Reading a nanobody interface on a YlbF family regulator, one mutant at a time

The target is a YlbF family regulator from a Syntrophomonadaceae bacterium, and the sequence shown may be only one domain of it. The binder is a nanobody, a small single-domain antibody fragment. Everything here is computed, the structures as well as the outcomes: each result is a forecast of how binding shifts, not a laboratory measurement. Residues are numbered sequentially along each chain as shown.

Target: MPLHEKYSSQMEAADQSIRDAIRAAQKAYVALEKAKASQIAYEIQHAEMEYQKAMKQLQAAQQHLPYVSAVQQMHFTQAQQMLQENAPQLQ

Starting nanobody: QVQLQESGGGLVQAGGSLRLSCTVSGRPARSYSMGWFRQAAGKGREFVAAMIWSGDGGYHTDSVKGRFTISKDSAKNTMYLQMNSLKPEDTAVYYCAHIGFLDLVDDNIDQWNWGQGTQVTVSS

Predicted starting complex, target first:
């Protein structure tokens, strides 16, 4: 909807929250890939911390999804799926 | 290192249909989405439809919802945009894009991988 794309402070805040959550997921992904490749304990612990932080940010941002563009909704879903598929394996 | 080639554009009367294709080659990102964007003369590039490559279903901008359908054929590494009930305001150059997971929130979309575009012209 064209009017939906007009900016307000609420829509700008929703967009920024979604972008920040996606960036957190990207950072967690990079940390998880590094830990997977290295298998070093402190890198695994760091990656777990980044994963948990990204999951919290995604969950907090989810309420904003109805107020952002379809492309941002897709990007958010992709970030959720990517973290779900790469969740740290703890036994 | 991904290459994209669009096809299927052309001239069509209002109410008609076209199907656009985008073939992906090279080395796509490990996690990515594919999308269609369009650019009318004198305007910026706008989102039309996209899909997460590993998933089902698509995302469509409101003005094309119900008229355009994004789909894929994974065996052919090809994405499609079926465009029905075309209107003169759909006239634009249509670009396909490959959007890697690490590029999702880049304010400079020039870093995405783009095809060369295919012209769609809808006459009255």
């Amino acid at each position: 909807m064209p009017l939906h794309e007009k900016y307000s402070s609420q829509m700008e805040a929703a967009d920024q929250s979604i972008r920040d959550a996606i960036r957190a997921a990207q950072k967690a992904y990079v940390a998880l890939e590094k830990a997977k490749a290295s298998q070093i304990a402190y890198e695994i612990q760091h990656a777990e911390m980044e994963y948990q932080k990204a999951m919290k940010q995604l969950q907090a941002a989810q309420q904003h999804l109805p107020y952002v563009s379809a492309v941002q909704q897709m990007h958010f879903t992709q970030a959720q799926q990517m973290l779900q598929e790469n969740a740290p394996q703890l036994q | 290192q991904v290459q994209l080639q669009e096809s299927g554009g052309g001239l069509v009367q209002a109410g008609g249909s076209l199907r656009l294709s985008c073939t992906v080659s090279g080395r796509p990102a490990r996690s990515y989405s594919m999308g269609w964007f369009r650019q009318a003369a004198g305007k910026g590039r706008e989102f039309v439809a996209a899909m997460i490559w590993s998933g089902d279903g698509g995302y469509h901008t409101d003005s094309v919802k119900g008229r355009f359908t994004i789909s894929k054929d994974s065996a052919k590494n090809t994405m499609y945009l079926q465009m029905n009930s075309l209107k003169p305001e759909d006239t634009a150059v249509y670009y396909c894009a490959h959007i890697g997971f690490l590029d999702l929130v880049d304010d400079n979309i020039d870093q995405w991988n783009w095809g060369q575009g295919t012209q769609v012209t809808v006459s009255s």

The site lies on helices of the target and mixes three kinds of surface. Greasy or aromatic residues such as I22, Y29, V71, M74 and M82 sit among polar ones such as Q26, Q73, T77 and Q78, with charged residues, R19, R23, E33 and E85, around them. In the starting model, the binder's third loop does much of the work: F101 rests among A25, Q26, Y29, Q78, A79 and M82 of the target, while L104 and V105 cover I22 and its neighbors. The second loop adds I52 and Y59 near M74 and T77. Each mutant below is compared with the parent, meaning the best design so far.

What should we expect from I52V+F101H? In the parent, binder I52 packs against target M74, T77 and Q78. Binder F101 fills the spot described above, and its backbone hydrogen-bonds to Q26. Valine trims a greasy side chain; histidine replaces a greasy ring with a smaller, more polar one. The mutant underperforms in silico, and the parent stays. V52 loses M74, while H101 keeps the backbone bond and gains a hydrogen bond to Y29 but packs only on Y29 and M82. Lost greasy contact is a likely reason, though the two swaps can't be separated.

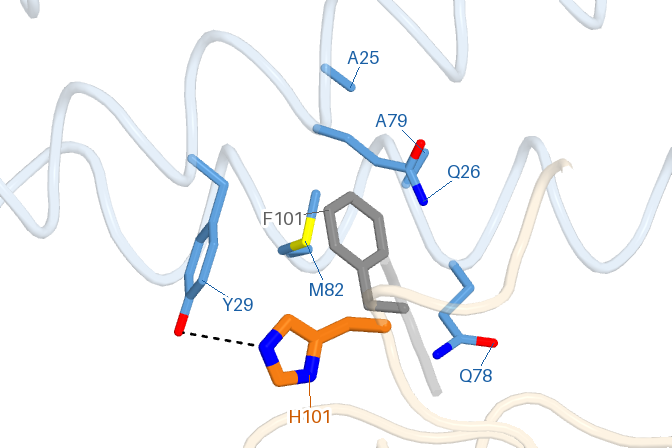
Close-up of F101H, with the old side chain in gray, the new one in orange and target residues including Q26, Y29 and M82 in blue. Here and below, any dashes link polar atoms that lie close in one sampled model; a bond that most other predictions lack is treated as absent in the text.

Now take I52R+D107K. I52 has the greasy contacts just listed, and binder D107 forms a salt bridge with target R19. One swap puts a long, positively charged side chain at the center of the second loop; the other reverses a charge in the third. How does the balance fall? There is a large predicted gain, and both swaps carry forward into a new parent. R52 now packs on Q78, Q81, M82 and E85, forms a salt bridge with E85, and its backbone hydrogen-bonds to Q78. K107 makes no steady contact. The opposite charges of R52 and E85 plausibly contribute, but this pair alone doesn't show how the credit divides.

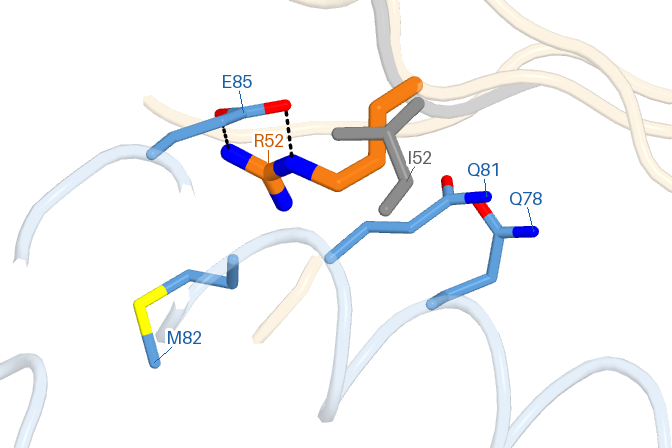
Close-up of I52R, with the old binder laid onto the new pose and target residues Q78, Q81, M82 and E85 drawn.

What about S54Y+I99V? In the new parent, binder S54 hydrogen-bonds to target E85, and binder I99 only grazes M74. Tyrosine is far larger than serine, whereas valine is just slightly smaller than isoleucine. Predicted binding is greatly reduced, so neither swap is kept. The model finds no reliable placement for this mutant, so there are no new contacts to read. Tyrosine's bulk beside E85 is one possible cause, but I99V hasn't been ruled out.

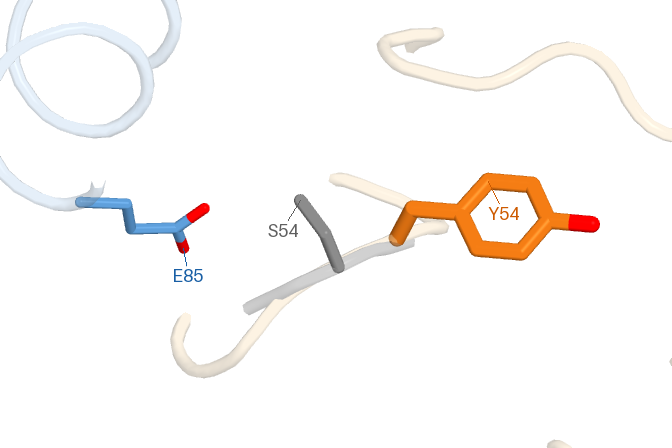
Close-up of S54Y near target residue E85.

Consider a single swap, L102S. Binder L102 packs against target Q26 and Y29 from the third loop. Does a small, polar side chain serve there? The mutant shows a large predicted loss, and the parent keeps its leucine. No dependable pose emerges, so the contacts of S102 are unknown. The simplest inference is that serine gives up the greasy bulk that leucine lays against Y29.

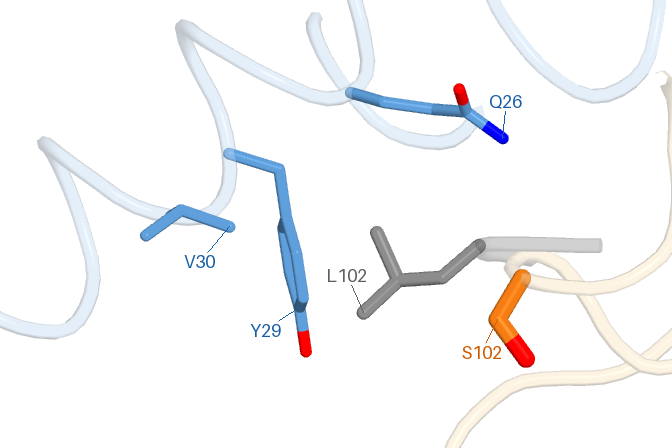
Close-up of L102S, with target residues Q26, Y29 and V30 drawn.

Next comes S31D+L104F. Binder S31 packs on target Y29, while L104 packs on I22 and H75 and hydrogen-bonds to H75 through its backbone. Would a negative charge at 31 and an aromatic ring at 104 suit the site? In silico, the mutant falls far behind the parent, which remains unchanged. D31 makes only faint contact with Y29 and M82. F104 still reaches I22 and H75 and adds Q78, but the backbone bond to H75 is gone. Nearby, R52 loses its packing on Q81 and E85, and S54 loses its bond to E85. The larger ring may disturb the fit, though S31D could equally be at fault.

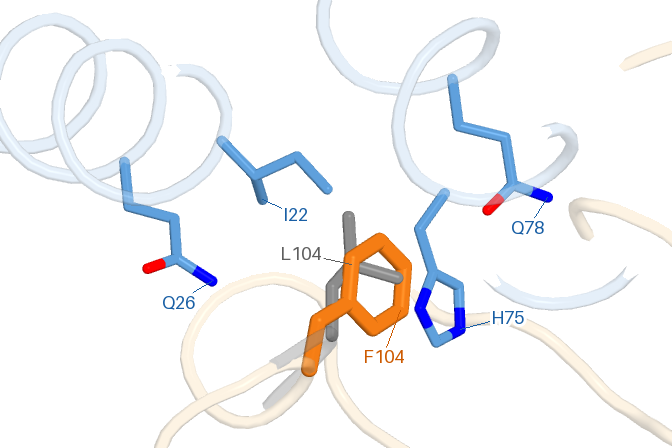
Close-up of L104F, with target residues I22, Q26, H75 and Q78 drawn.

If serine is a drastic change at 102, is L102V a gentle one? Valine is still greasy, only shorter than the leucine that packs on Q26 and Y29. The predicted loss is again large, and L102 stays. Here too the model offers no trustworthy pose. Since valine keeps the greasy character, the shorter reach is the likelier problem, which suggests that size matters here as well as polarity.

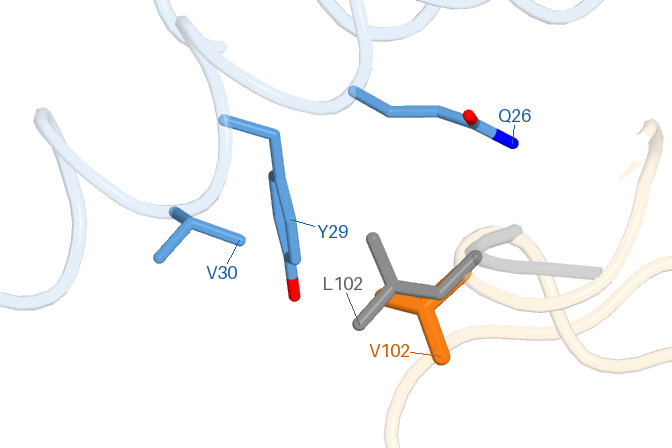
Close-up of L102V, with target residues Q26, Y29 and V30 drawn.

Can longer, more polar side chains do better? The mutant S33Q+L102R tests two at once. Binder S33 hydrogen-bonds to target Q78 and packs on it; L102 has the contacts already described. This mutant strongly underperforms in silico, and the parent stands. Its pose is too uncertain to interpret. Arginine has length but brings a charge where leucine offers a greasy surface, a plausible mismatch; how much S33Q adds is unknown.

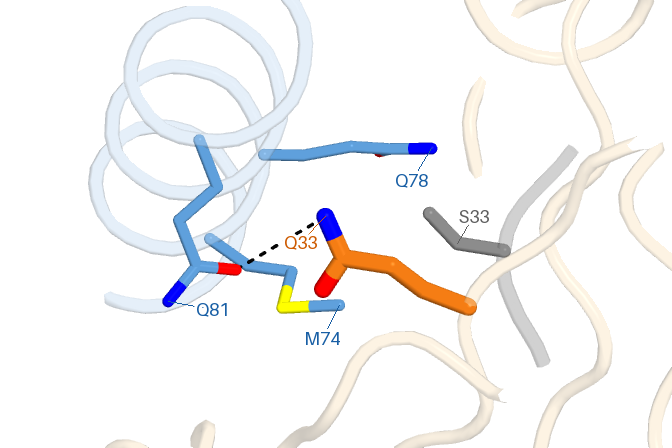
Close-up of S33Q, with target residues M74, Q78 and Q81 drawn.

Return to position 104, this time alone, with L104W. The leucine packs on target I22 and H75, with its backbone bonded to H75. Tryptophan is greasy too, but much larger. Is there room for it? Predicted binding drops sharply, and the leucine is retained. W104 packs on H75, Q78 and A79 but no longer touches I22, and the backbone bond to H75 disappears. R52 also loses its backbone bond to Q78 and its packing on E85. The likely reason is size: the large ring seems to cost more in nearby contacts than it gains.

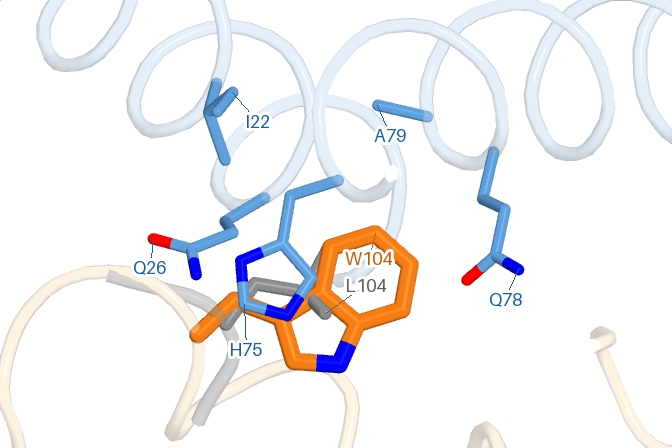
Close-up of L104W, with target residues I22, Q26, H75, Q78 and A79 drawn.

Now M34L+R52I. Binder M34 has no steady contact with the target. R52 holds its salt bridge to E85, packs on Q78, Q81, M82 and E85, and has its backbone bond to Q78. What happens when isoleucine returns to 52 beside a new leucine at 34? The mutant underperforms in silico, and the parent is kept. I52 packs on M74, T77 and Q78, much as in the starting design, and S54 loses its bond to E85. Losing the charge pairing with E85 is a reasonable explanation, but M34L came along, so its effect is unresolved.

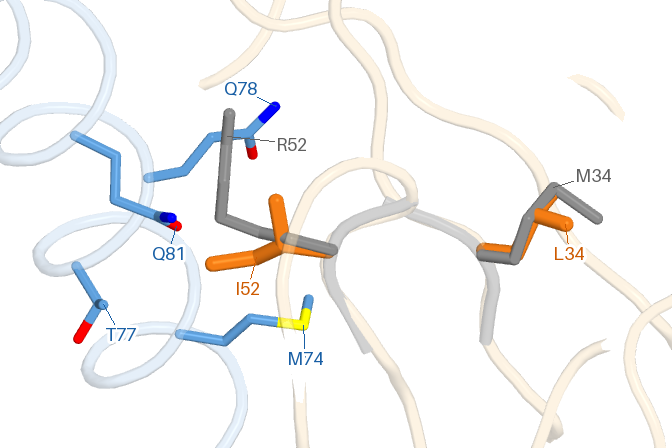
Close-up of R52I and M34L, with the old binder laid onto the new pose and target residues M74, T77, Q78 and Q81 drawn.

Suppose R52I is joined by L102E instead. The first swap removes a positive charge facing E85; the second puts a negative one where L102 packs on Q26 and Y29. What does the prediction say? A large loss, with neither swap adopted. I52 again finds M74, T77 and Q78, while E102 has only slight contact with Q26. Y59 gains a hydrogen bond to T77, yet this doesn't make up the difference. Glutamate's charge is a poor stand-in for leucine's greasy surface, although the shares of the two swaps remain mixed.

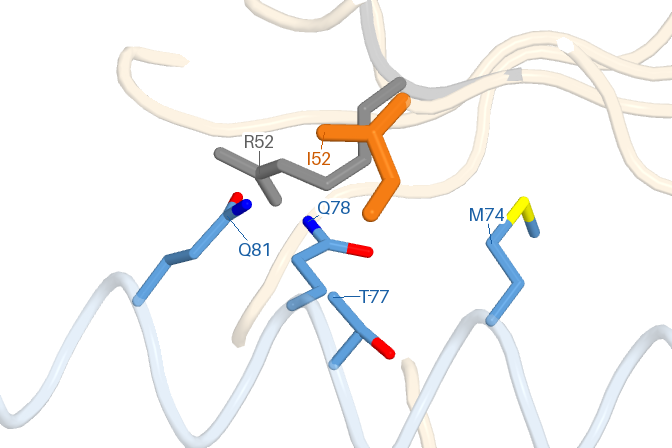
Close-up of R52I in the mutant that also carries L102E, with the old binder laid onto the new pose and target residues M74, T77, Q78 and Q81 drawn.

Is it simply positive charge that matters at 52? R52K keeps the charge but replaces arginine's broad, flat end group with lysine's single amine. The arginine's contacts are its salt bridge to E85, its packing from Q78 to E85 and its backbone bond to Q78. Predicted binding is far worse, and arginine stays. The model doesn't commit to a pose for K52, so its contacts can't be listed. The inference is that charge alone is not enough, and that arginine's larger end group matters too.

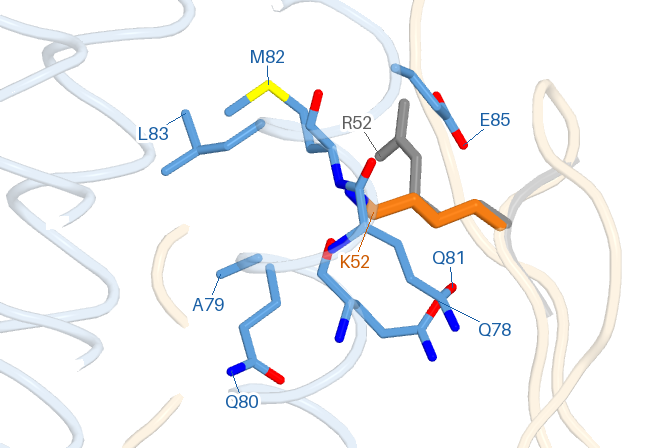
Close-up of R52K, with the mutant laid onto the parent's pose and target residues Q78, Q81, M82 and E85 among those drawn.

What if S33H+Y59Q changes two polar contacts together? S33 bonds to and packs on target Q78. Binder Y59 hydrogen-bonds to Q73 and packs on Q73, M74 and T77. The mutant is predicted to lose heavily, and the parent survives intact. Again, no pose is firm enough to describe. Glutamine can still hydrogen-bond but lacks tyrosine's aromatic ring, which may matter beside M74; the added bulk of H33 is an equally open suspect.

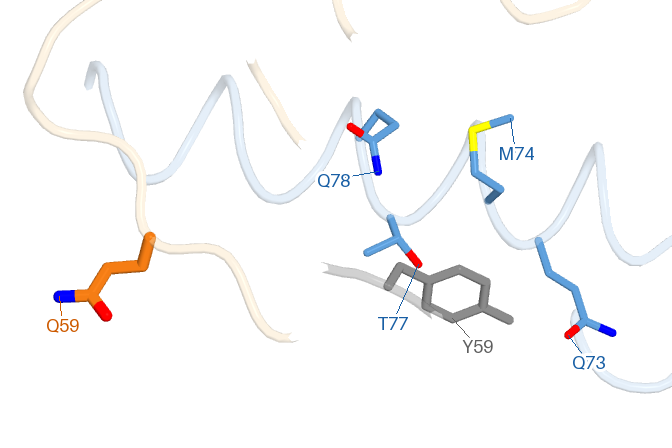
Close-up of Y59Q, with the mutant laid onto the parent's pose and target residues Q73, M74, T77 and Q78 drawn.

Can R52I be judged by itself? Here it is the only swap, taking away the E85 salt bridge and the contacts with Q81 and M82. There is a large predicted loss, and R52 is retained. I52 does pack on M74, T77 and Q78, and binder F47 gains contact with V71, but these greasy contacts don't compensate. Because nothing else changes, this mutant ties the loss to position 52, most plausibly to the missing charge pairing and reach of arginine.

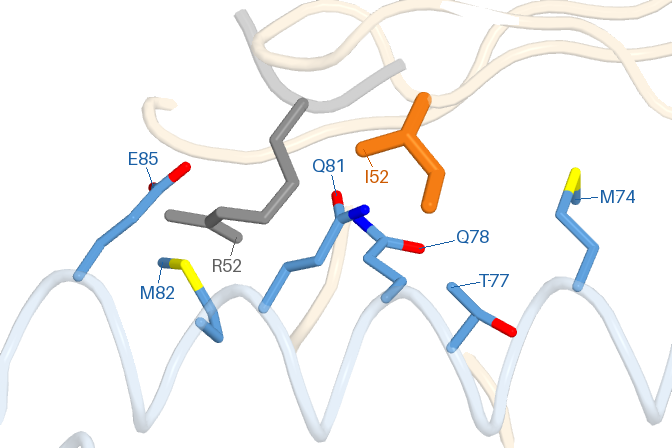
Close-up of R52I as a single swap, with target residues M74, T77, Q78, Q81, M82 and E85 drawn.

How do the aromatic residues fare in Y59L+W112F? Y59 touches Q73, M74 and T77 and bonds to Q73, while binder W112 packs on H75. Leucine removes both the ring and the hydroxyl; phenylalanine keeps a ring, but a smaller one. The mutant trails the parent by a wide margin in silico, and both original residues stay. The predicted pose is too unsure to give contacts. Leucine can't make tyrosine's side-chain hydrogen bond, one possible reason, but W112F shares the blame to an unknown degree.

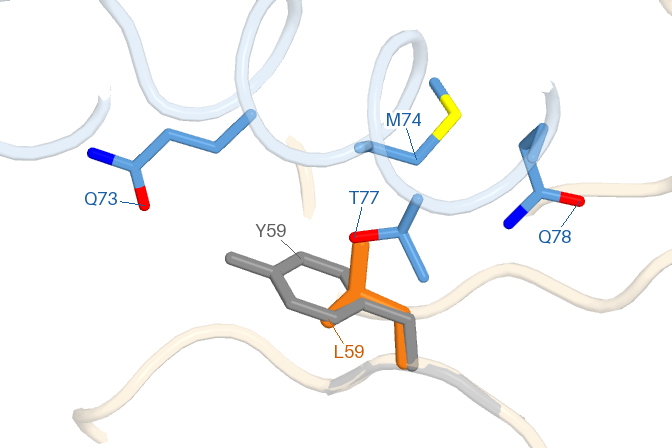
Close-up of Y59L, with the mutant laid onto the parent's pose and target residues Q73, M74, T77 and Q78 drawn.

What does F101E do? Phenylalanine packs among target A25, Q26, Y29, A79 and M82, with its backbone bonded to Q26. Glutamate is smaller, flexible and negatively charged. Predicted binding falls steeply, and F101 is kept. The binder settles in a different pose, where E101 has no steady contact with the target at all. A charged side chain likely gains little from the greasy surroundings that suit an aromatic ring.

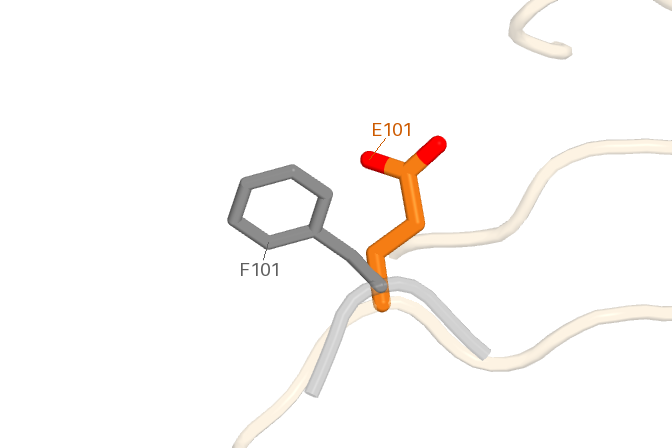
Close-up of F101E, with the old binder laid onto the new pose and no target residue close enough to be drawn.

Try R52I+W112F. The parent's arginine has its contacts with Q78, Q81, M82 and E85, and W112 lies on H75. Does a smaller ring at 112 change the picture for isoleucine? The outcome is another large predicted loss, and the parent doesn't change. I52 packs on T77, Q78 and Q81; F112 has no steady contact, and Y59 loses its bond to and packing on Q73. R52I is costly by itself, so it probably accounts for much of this, leaving the effect of W112F unclear.

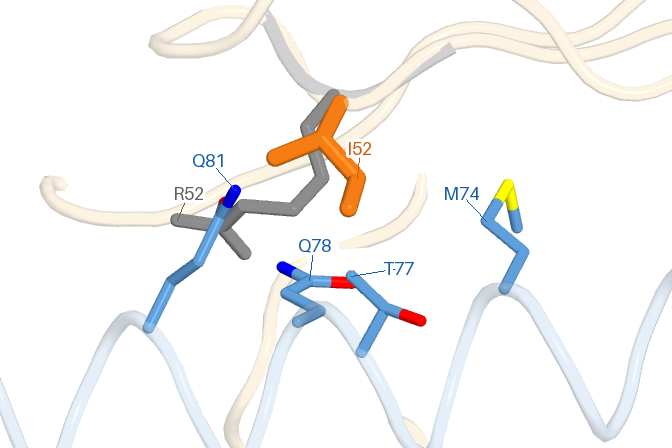
Close-up of R52I in the mutant that also carries W112F, with the old binder laid onto the new pose and target residues M74, T77, Q78 and Q81 drawn.

And R52I+V105A? Binder V105 packs on target R19, I22 and R23, and alanine shortens that greasy side chain. Predicted binding is much reduced, so both parent residues remain. The pose shifts. A105 still packs on the same three residues and even gains backbone hydrogen bonds to R19 and R23, while I52 returns to M74, T77 and Q78. The lost arginine is the likelier cause, given its effect alone; V105A can't be judged from this pair.

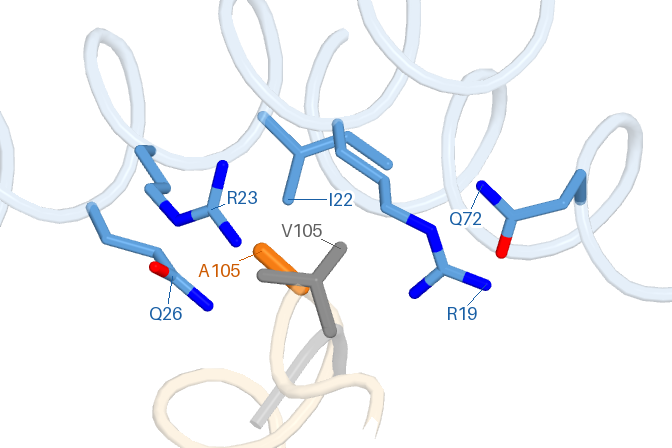
Close-up of V105A, with target residues R19, I22, R23, Q26 and Q72 drawn.

What remains if position 52 is cut back to almost nothing, as in R52A? Alanine has neither the charge that pairs with E85 nor the length to cover Q81 and M82. The mutant does far worse than the parent in silico, and R52 stays. A52 touches only Q78, and the pose shifts, with Y59 trading its bond to Q73 for one to T77. The small, uncharged side chain probably leaves too much of this surface uncovered.

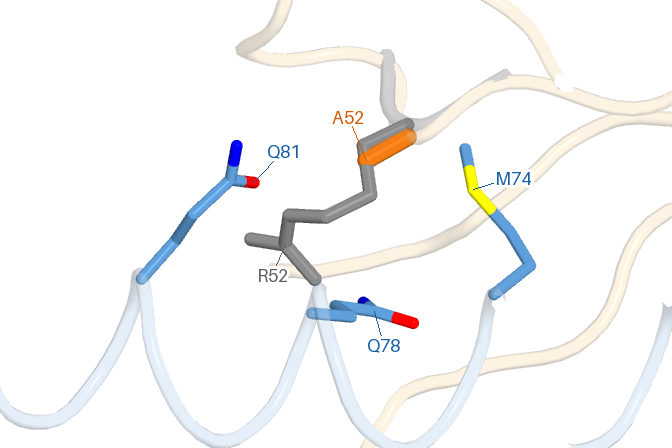
Close-up of R52A, with the old binder laid onto the new pose and target residues M74, Q78 and Q81 drawn.

Consider G57T, in the second loop. Binder G57 barely reaches target Q81. Threonine adds a small branched side chain with a hydroxyl. Does it matter at such a marginal spot? The mutant outperforms the parent in silico, and T57 is carried forward. Yet its own contact with Q81 is as faint as before. Elsewhere, the L104 backbone bond moves from H75 to Q26, and W112 gains packing on V71 and M74. These direct contacts don't explain the gain; threonine may make the loop less flexible than glycine does, but that is only a guess.

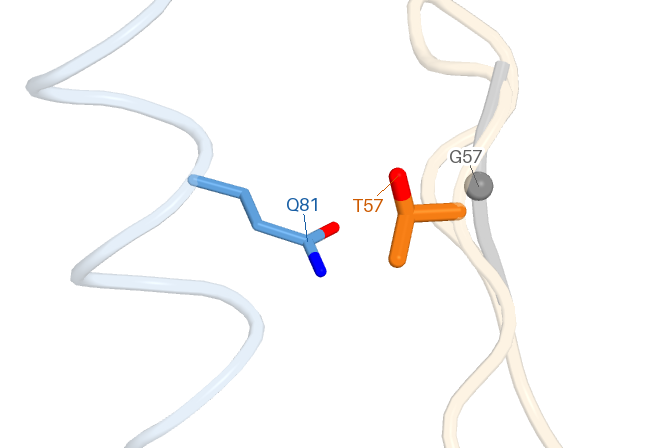
Close-up of G57T near target residue Q81.

The best design overall is therefore the starting nanobody with I52R, D107K and G57T, and its predicted binding is far better than the start's.

Final nanobody: QVQLQESGGGLVQAGGSLRLSCTVSGRPARSYSMGWFRQAAGKGREFVAAMRWSGDTGYHTDSVKGRFTISKDSAKNTMYLQMNSLKPEDTAVYYCAHIGFLDLVDKNIDQWNWGQGTQVTVSS

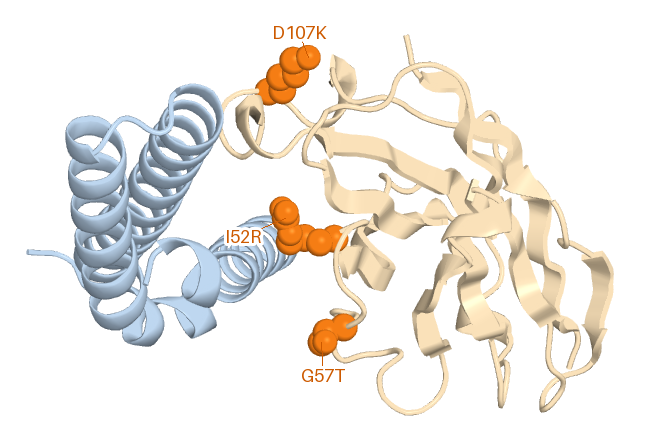
The whole final complex, with the target in pale blue, the binder in pale orange and the side chains that differ from the start as orange spheres.

So what does this target seem to want? Above all, the predictions favor arginine at binder position 52, where it pairs with E85 and covers Q78, Q81 and M82. Isoleucine, alanine and even lysine each lose heavily there as single swaps. At 102 they favor leucine against Q26 and Y29: valine and serine both fail alone, and the charged residues fare no better in combination. At 101 they favor a large aromatic residue among A25, Y29, A79 and M82. Glutamate is clearly disfavored, and histidine looks weaker, though it was tried only alongside I52V. At 104, a mid-sized greasy side chain near I22 and H75 looks best; tryptophan is too much, and phenylalanine is doubtful.

Other preferences are less certain. Keeping S33 near Q78, S54 near E85, and the aromatic Y59 and W112 around Q73 to T77 agrees with the results, but their swaps were always paired with others. V105 covers R19, I22 and R23, yet its own importance is untested. K107 is part of the best design without touching the target steadily, so its contribution is unknown, and T57 is favored for reasons the contacts don't reveal. The predictions advise against removing the positive charge opposite E85, trimming the greasy side chain at 102, placing an acid at 101 or crowding 104.